# Nanobody substitutions against an RNA ligase partner protein

The target is an RNA ligase partner protein from Bacteria candidate phyla.

Target sequence: MENIILDTGVFVGQFFGKSPIESFNNFLSLIAKNKGHRFYMPPSVLEELKKFIDESDIGIKSLNVLRIKAPKKHELSVPAYFLYTFVTDMRKRIDKGLRIAENATRSDGKMDEIIKSLRATYREVMREGIIDSKEDVDLLLLAKELNGILVTADKGLTFWAQELGIPTLEPEEVKIRLTQVSGDR

Starting nanobody, numbered sequentially along the chain: QVQLVESGGGLVQPGGSLRLSCAASGFGFIIIAMGWYRQAPGKQRELVARFVSGGYTKYADSVKGRFTISGDNAKNTVYLQMNSLKPEDTAVYYCNALAFPEGGYTSSDEYWGQGTQVTVSS

Predicted structure:
Amino acid sequence: MENIILDTGVFVGQFFGKSPIESFNNFLSLIAKNKGHRFYMPPSVLEELKKFIDESDIGIKSLNVLRIKAPKKHELSVPAYFLYTFVTDMRKRIDKGLRIAENATRSDGKMDEIIKSLRATYREVMREGIIDSKEDVDLLLLAKELNGILVTADKGLTFWAQELGIPTLEPEEVKIRLTQVSGDR
Amino acid sequence: QVQLVESGGGLVQPGGSLRLSCAASGFGFIIIAMGWYRQAPGKQRELVARFVSGGYTKYADSVKGRFTISGDNAKNTVYLQMNSLKPEDTAVYYCNALAFPEGGYTSSDEYWGQGTQVTVSS
Repeated sequence: MENIILDTGVFVGQFFGKSPIESFNNFLSLIAKNKGHRFYMPPSVLEELKKFIDESDIGIKSLNVLRIKAPKKHELSVPAYFLYTFVTDMRKRIDKGLRIAENATRSDGKMDEIIKSLRATYREVMREGIIDSKEDVDLLLLAKELNGILVTADKGLTFWAQELGIPTLEPEEVKIRLTQVSGDR
Repeated sequence: QVQLVESGGGLVQPGGSLRLSCAASGFGFIIIAMGWYRQAPGKQRELVARFVSGGYTKYADSVKGRFTISGDNAKNTVYLQMNSLKPEDTAVYYCNALAFPEGGYTSSDEYWGQGTQVTVSS
């Protein structure tokens, strides 16, 4: 029995359909008869997905095959290297953010334009990090808790999954795998 | 990064119509949803309508039947047709986009336009 951990990108990246709702429904249809795998999503990832799929369309039928589970954050262990690198990366982002704010105070021009530029530059810097959201952490921890396979196209998340000994699949690999092995074995 | 440009606001009499447009531009991102929020003086910003890639739409209850959101995926553009306008529709209307960085689909970033004023008065 393999545990599969799904990130938001599986559905919004349109690997299983032309829209998030189509991808979601097609994926659920693909896994409905799969007996060798359990499919999981953290609640934080589900809440992100609800921005793109109306909750009424998710339905009870979909939640019978897709397990929503938060990681047991108080019971899990990670290598100290992960914590060390995470803190280092966060401090680097904070320092860059401070420099961006300082540069904005030295800018001449309309305040609205300065604020728009500040927000744009700040967003870019915050996306340079390897781990940049609680969803990333929830996915890694849930996969580690369940000894599962993490499905993601995010290279930063894939790097940290490897550092934690978590196997990964790209979304296309899942589609091919489930299509080819949906038989008895 | 994503940049949003709104147009179509203005002054209109009660019962009138306006059409708002918002065009998104940028690279390194995939836009999955666009929509409109509004904020009247002294009130919190509220969702008016959202258009998701593939045609899914969502509306605030207060505008259902009067407002229609539509999108043009080829132009990364969303339109809000506002009919039967009321004085309580007076607000600054903000274009909003939810986008993912290319290669990173875990959580979306939210982008906002500068806003366009809609005023409904005699």

None of these binders was made or tested; all structures and binding effects are predictions.

## Step 1: Y111Q

What does Y111Q, in the binder's CDR3, do to the starting design?

Predicted affinity is much lower. Y111 rests against target R123, whereas the glutamine variant has no reliable binding pose. The flat ring probably gives the arginine a surface that glutamine cannot. The starting design remains the template, the best design so far and the basis for the next step.

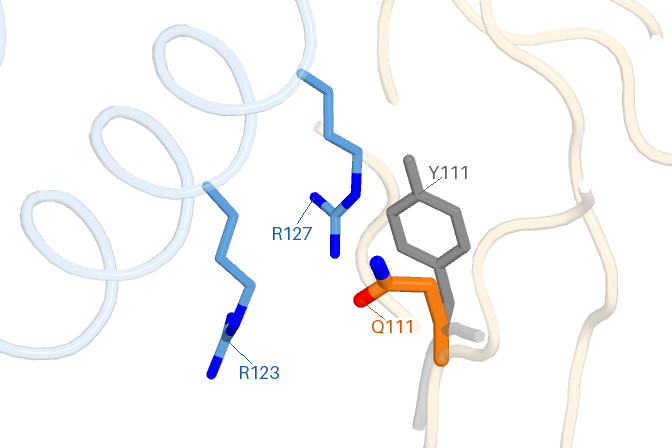
Y111Q near target R123 and R127, with the old side chain gray, the new one orange and target residues blue. These views use one predicted model apiece and draw its polar contacts as dashes; the text goes by what most predictions agree on, which may be fewer bonds.

## Step 2: S53D+G103R+Y105W+Y111D

How does S53D+G103R+Y105W+Y111D, spanning CDR2 and CDR3, fare?

It is inferior by the score. In the template, binder S53 and G103 only graze the target, and Y105 forms a backbone-to-backbone hydrogen bond with target G9. The variant's pose is uncertain. Losing the Y111 ring again may contribute, but the four effects cannot be separated.

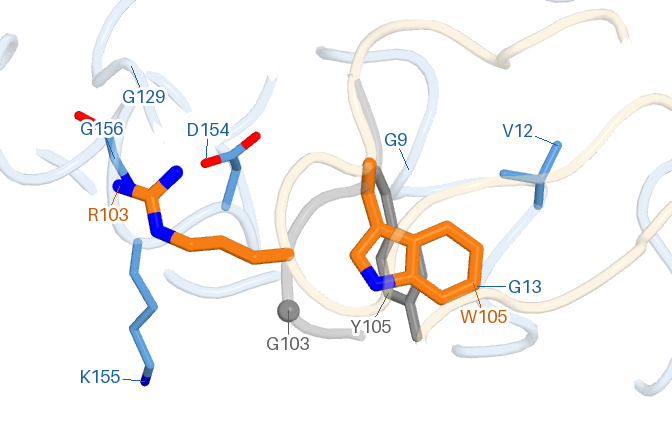
Y105W and G103R, with target residues including G9, V12, D154 and K155.

## Step 3: S108D+E110N

What happens with S108D+E110N in CDR3?

The pair is predicted to destabilize the complex greatly. Binder S108 hydrogen-bonds to target E48 through both backbone and side chain, while E110 merely brushes target R123. No dependable pose emerges, plausibly because aspartate replaces a hydrogen-bond donor with a negative charge beside an acid.

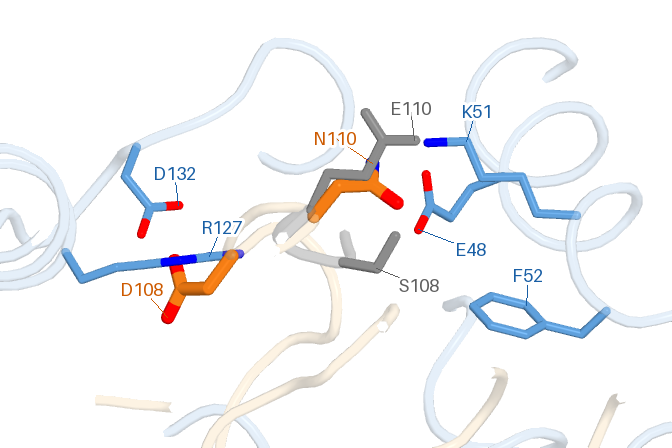
S108D+E110N overlaid on the template's pose, near target E48, K51 and R127.

## Step 4: F29Y

Does adding a hydroxyl in CDR1, through F29Y, matter?

Yes, predicted affinity is much higher. Binder F29 has no consistent target contact, and tyrosine only skims target R123 and R127. A polar ring tip may suit these arginines, but such light contact does not explain so large a gain. This variant becomes the template.

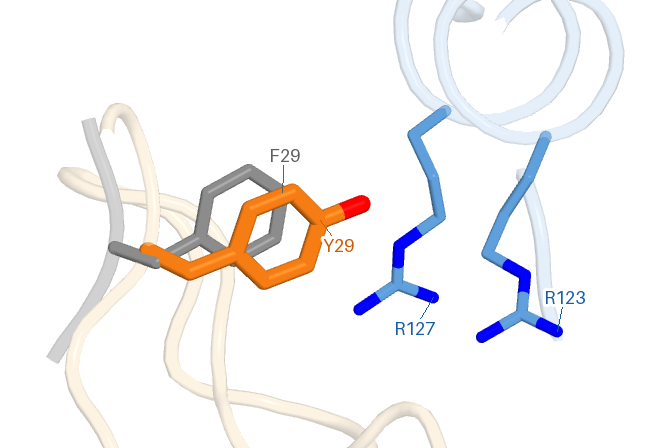
F29Y with target R123 and R127.

## Step 5: S53I+Y105W

What comes of enlarging a side chain in both CDR2 and CDR3 with S53I+Y105W?

The modelled interface deteriorates sharply. In this template, binder S53 hydrogen-bonds to target Q14, and Y105 lies against target G9, V12 and G13. The variant cannot be placed reliably, and either substitution could be responsible.

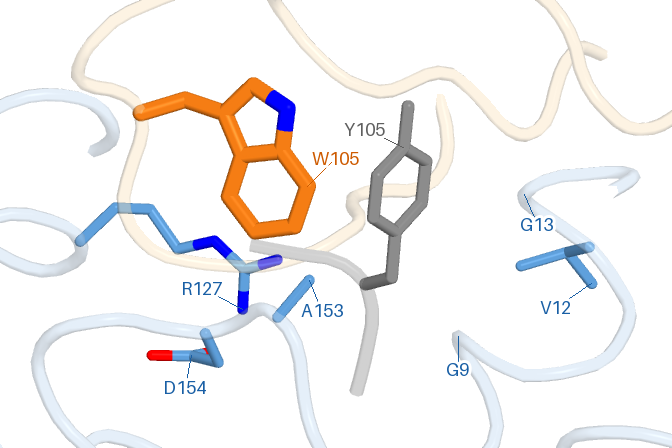
Y105W overlaid on the template's pose, near target G9, V12, G13 and A153.

## Step 6: S53I

What does S53I do alone?

Predicted affinity is again much lower, with no trustworthy pose. Isoleucine cannot make serine's hydrogen bond to target Q14, and its branched bulk may crowd the site. S53I is enough to account for the previous loss, which leaves the effect of Y105W open.

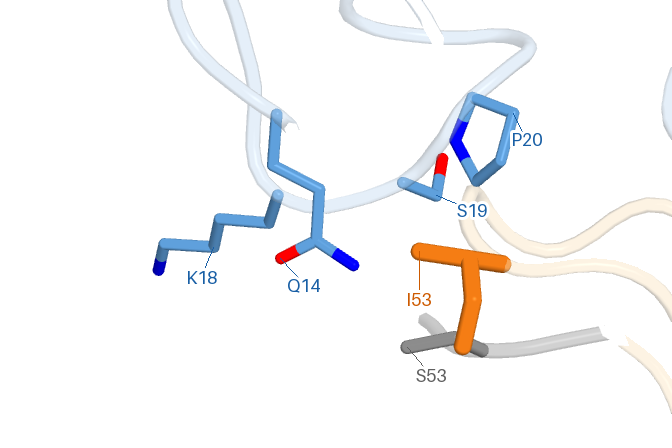
S53I overlaid on the template's pose, with target Q14, K18, S19 and P20.

## Step 7: R50S+S53N+G54L+Y111N

How does R50S+S53N+G54L+Y111N, mostly in CDR2, compare with the template?

It is far inferior by the score. Binder R50 normally hydrogen-bonds to the backbone of target K51, and G54 sits lightly by target K18 and S19. The serine that bonds to target Q14 and the ring against target R123 are replaced too. With the pose unresolved, no single cause stands out.

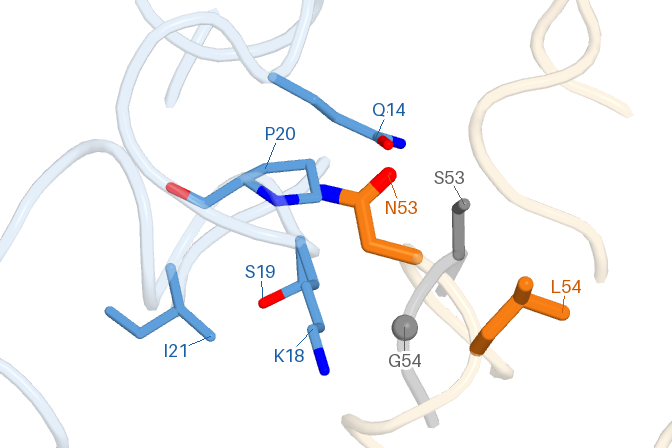
S53N and G54L overlaid on the template's pose, near target Q14, K18 and S19.

## Step 8: R50E

What is the effect of reversing a CDR2 charge with R50E?

It is predicted to destabilize the complex strongly, and no clear pose remains. Arginine can donate a hydrogen bond to the backbone of target K51. Glutamate is shorter and has no side-chain donor, so reach and donor chemistry probably both matter here.

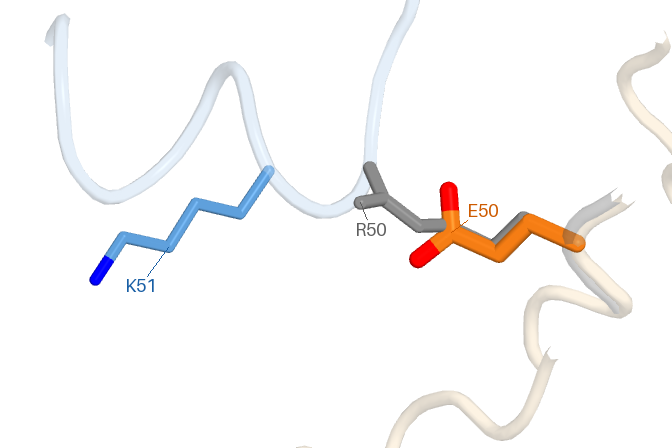
R50E overlaid on the template's pose, with target K51.

## Step 9: S53D+F100L+S108E+E110R

Where does S53D+F100L+S108E+E110R, in CDR2 and CDR3, leave the design?

Predicted affinity is far lower. Binder F100 nestles against target V12 and F52, a hydrophobic patch that leucine may fill less well. The serines bonded to target Q14 and E48 also become acids. Any of these could contribute, but the variant's pose is too uncertain to tell.

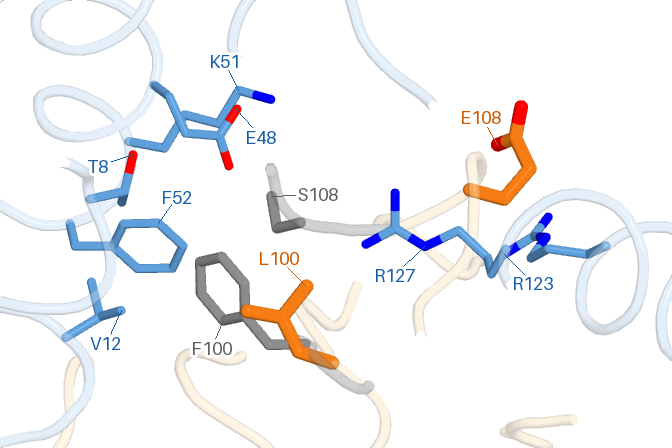
F100L and S108E overlaid on the template's pose, near target V12, E48 and F52.

## Step 10: G104H+S107T

What follows from G104H+S107T in CDR3?

The modelled interface improves, and both substitutions enter the template. Where glycine only grazes target D154, histidine also brushes target R127 and D132. T107 keeps the backbone hydrogen bond to target R127 but trades serine's side-chain bond there for bonds and packing with target S133 and E135.

Nearby, binder T106 gains a hydrogen bond to target D136, while Y105 loses its packing against target V12. Threonine's hydroxyl and extra methyl may fit this polar patch more snugly, though neither substitution is tried alone.

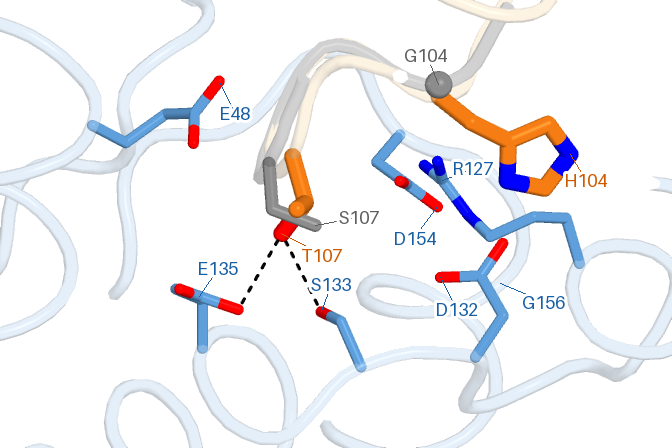
G104H+S107T near target R127, D132, S133, E135 and D154.

## Step 11: G54S

How does CDR2 respond to a small side chain, added by G54S?

Predicted affinity is much lower. Serine settles against target S19, but binder F100 loses its contact with target T8. These small changes hardly explain the drop. Perhaps the loop needs a backbone shape that glycine adopts most easily.

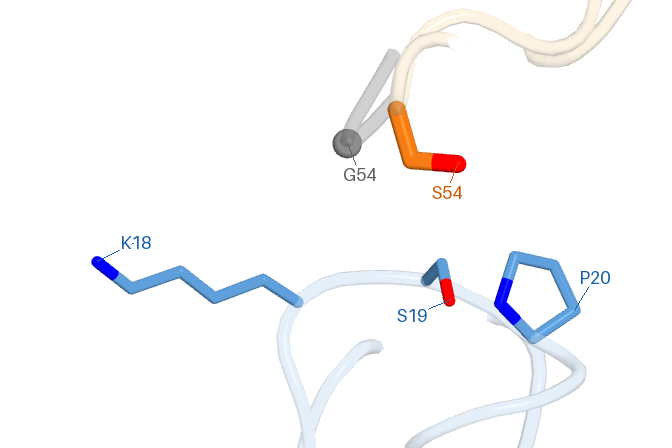
G54S with target K18, S19 and P20.

## Step 12: Y29S+I32S+P101R+H104R

What does Y29S+I32S+P101R+H104R, across CDR1 and CDR3, produce?

The modelled interface deteriorates. R104 forms salt bridges with target D136 and D154, but R101 puts a positive charge beside target R127, where proline packed without one. S32 still meets target F52, with less hydrophobic surface, and binder position 29 has no lasting contact before or after.

Binder V52, F100 and T106 also lose interactions with target P20, T8 and D136, respectively. Together these costs appear to outweigh the salt bridges.

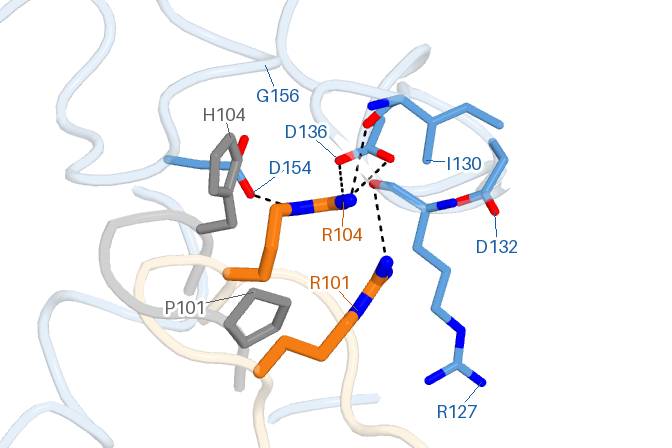
H104R and P101R near target R127, D132, D136 and D154.

## Step 13: I30R+V52I+Y105W+T107K

How does I30R+V52I+Y105W+T107K, touching all three CDRs, turn out?

It is predicted to stabilize the complex and becomes the template. W105 keeps the backbone bond to target G9, spreads over target G9, V12, G13 and A153, and adds a backbone hydrogen bond to target D154. Those small residues probably leave room for a broad ring.

K107 exchanges threonine's side-chain hydrogen bonds for a salt bridge with target E135, despite lying near the positive target K51. I52 touches target P20 and F52 as valine did, and binder position 30 still makes no regular contact. W105 and K107 look the likeliest contributors, but neither is isolated.

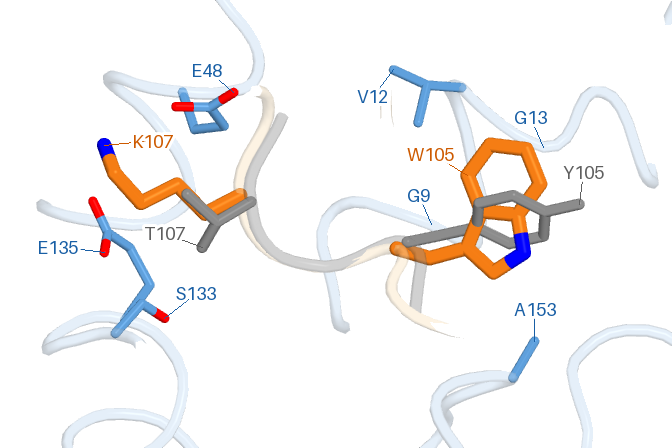
Y105W and T107K near target G9, V12, G13, E135 and A153.

## Step 14: R30T+I32F

What happens to the template with R30T+I32F in CDR1?

Predicted affinity is lower. F32 reaches target V12 as well as F52, but binder W105 loses its backbone bond to target D154. Neither residue at binder position 30 engages the target steadily. The larger ring may nudge CDR3 aside, although an effect of R30T cannot be excluded.

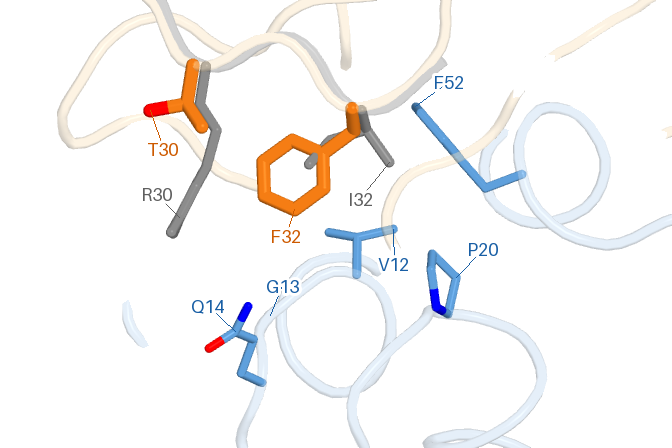
R30T+I32F with target residues including V12, P20 and F52.

## Step 15: S108D

What does S108D in CDR3 do by itself?

It is predicted to destabilize the complex. Aspartate keeps the backbone bond to target E48, gains a salt bridge with target K51 and touches target F52. However, serine's side-chain bond to E48 gives way to two neighbouring negative charges.

Binder P101 and K107 lose interactions with target R127, and H104 loses its bond to target D132, while binder K58 gains one to the backbone of target K50. Repulsion from E48 may be shifting CDR3.

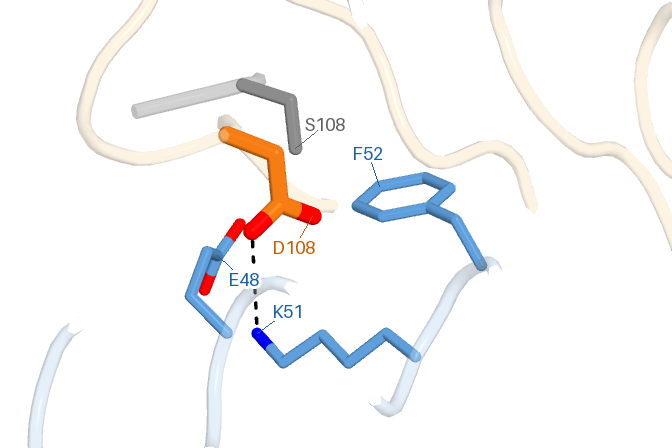
S108D with target E48, K51 and F52.

## Step 16: I32S+H104R+K107E+S108D

How does I32S+H104R+K107E+S108D, in CDR1 and CDR3, perform?

The modelled interface deteriorates severely, leaving no credible pose. Binder positions 107 and 108 face target E135 and E48 in the template, so acids at both probably meet repulsion. Removing isoleucine from target F52 and histidine from its bonds with target R127 and D132 may add to the loss.

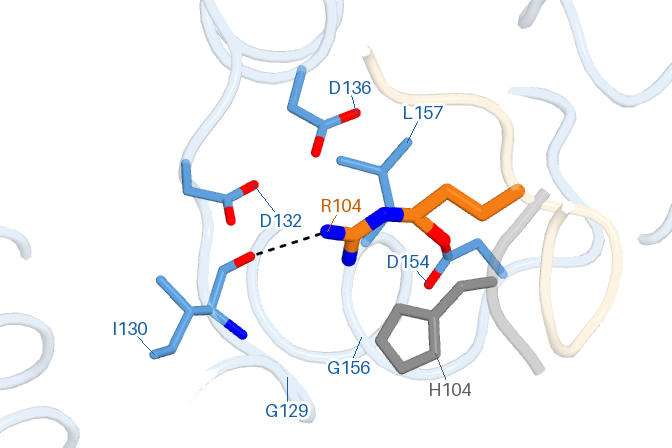
H104R near target I130, D132, D136 and D154.

## Step 17: H104R+T106S

What is the result of H104R+T106S in CDR3?

Predicted affinity is about the same, so the template stays. Arginine replaces histidine's hydrogen bonds with salt bridges to target D132, D136 and D154 and a bond to the backbone of target I130, but sits near the positive target R127.

S106 keeps bonds to target T8 and D136 but lacks threonine's packing against target E135 and D136. Binder W105 gains packing with target D154, while Y111 loses it with target R123. The gains and losses seem to cancel.

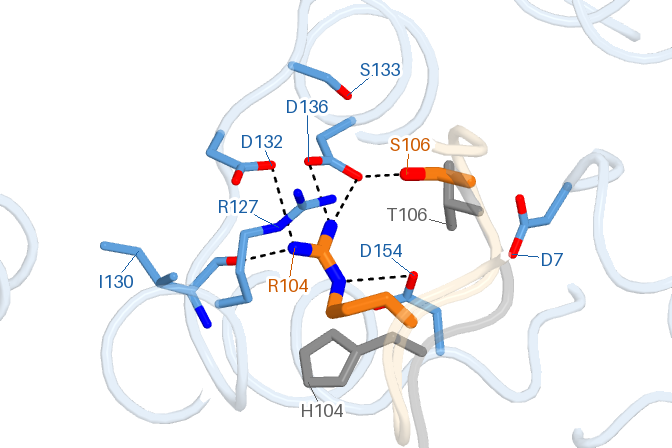
H104R+T106S near target R127, I130, D132, D136 and D154.

## Step 18: R30F+P101G+S108R+Y111R

What does R30F+P101G+S108R+Y111R do across CDR1 and CDR3?

The variant is far inferior by the score, and its pose is undetermined. It removes the proline against target R127 and the serine bonded to target E48. It also puts a positive charge where tyrosine both packs against and hydrogen-bonds to target R123. Each is a plausible cost.

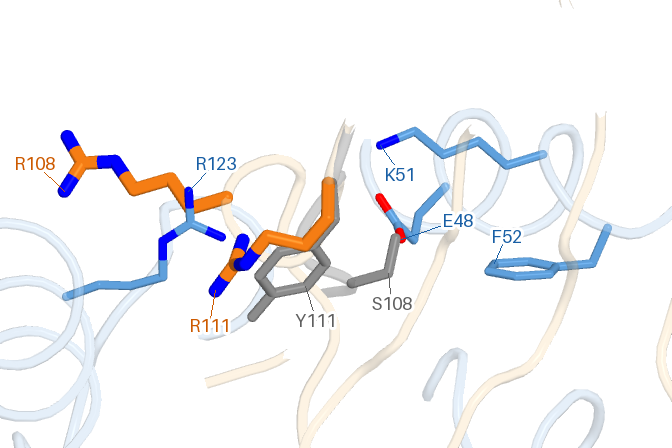
S108R and Y111R overlaid on the template's pose, with target E48, K51, F52 and R123.

## The best design and what the target wants

The best design comes from step 13. It carries F29Y+I30R+V52I+G104H+Y105W+S107K relative to the start, and its predicted affinity is much higher, with a confidently modelled interface.

Final sequence: QVQLVESGGGLVQPGGSLRLSCAASGFGYRIIAMGWYRQAPGKQRELVARFISGGYTKYADSVKGRFTISGDNAKNTVYLQMNSLKPEDTAVYYCNALAFPEGHWTKSDEYWGQGTQVTVSS

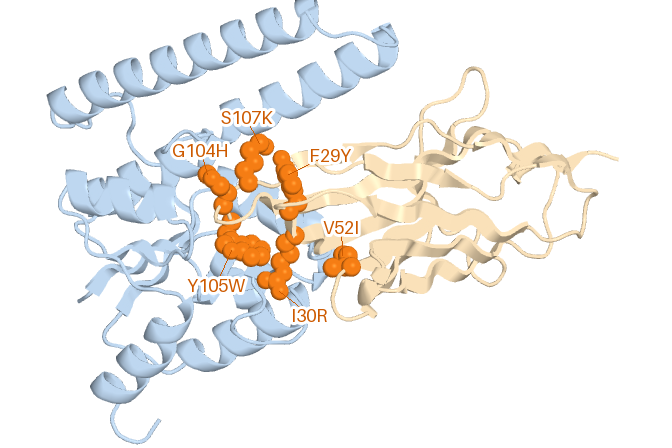
The whole final complex, with the target pale blue, the binder pale orange and side chains that differ from the start as orange spheres.

The predictions favor hydrophobic cover for target F52, supplied by binder I32, A33, I52, L98 and F100, and a broad ring at binder position 105 over target G9, V12 and G13. Against the acidic patch of target D132, E135, D136 and D154, they favor hydrogen-bond donors and positive charge, as in binder H104, T106 and K107. The residues at 104, 105 and 107 arrived in combinations, so their individual worth is uncertain.

Single substitutions give the clearest preferences in the binder: tyrosine at 29, arginine at 50 for the backbone of target K51, serine at 53 for target Q14, glycine at 54, serine at 108 for target E48, and tyrosine at 111 for target R123.

The predictions disfavor added bulk at binder positions 53 and 54, acids at 50 and 108, and loss of the ring at 111. They also suggest that a new salt bridge is worth little when it comes at the cost of existing packing and hydrogen bonds.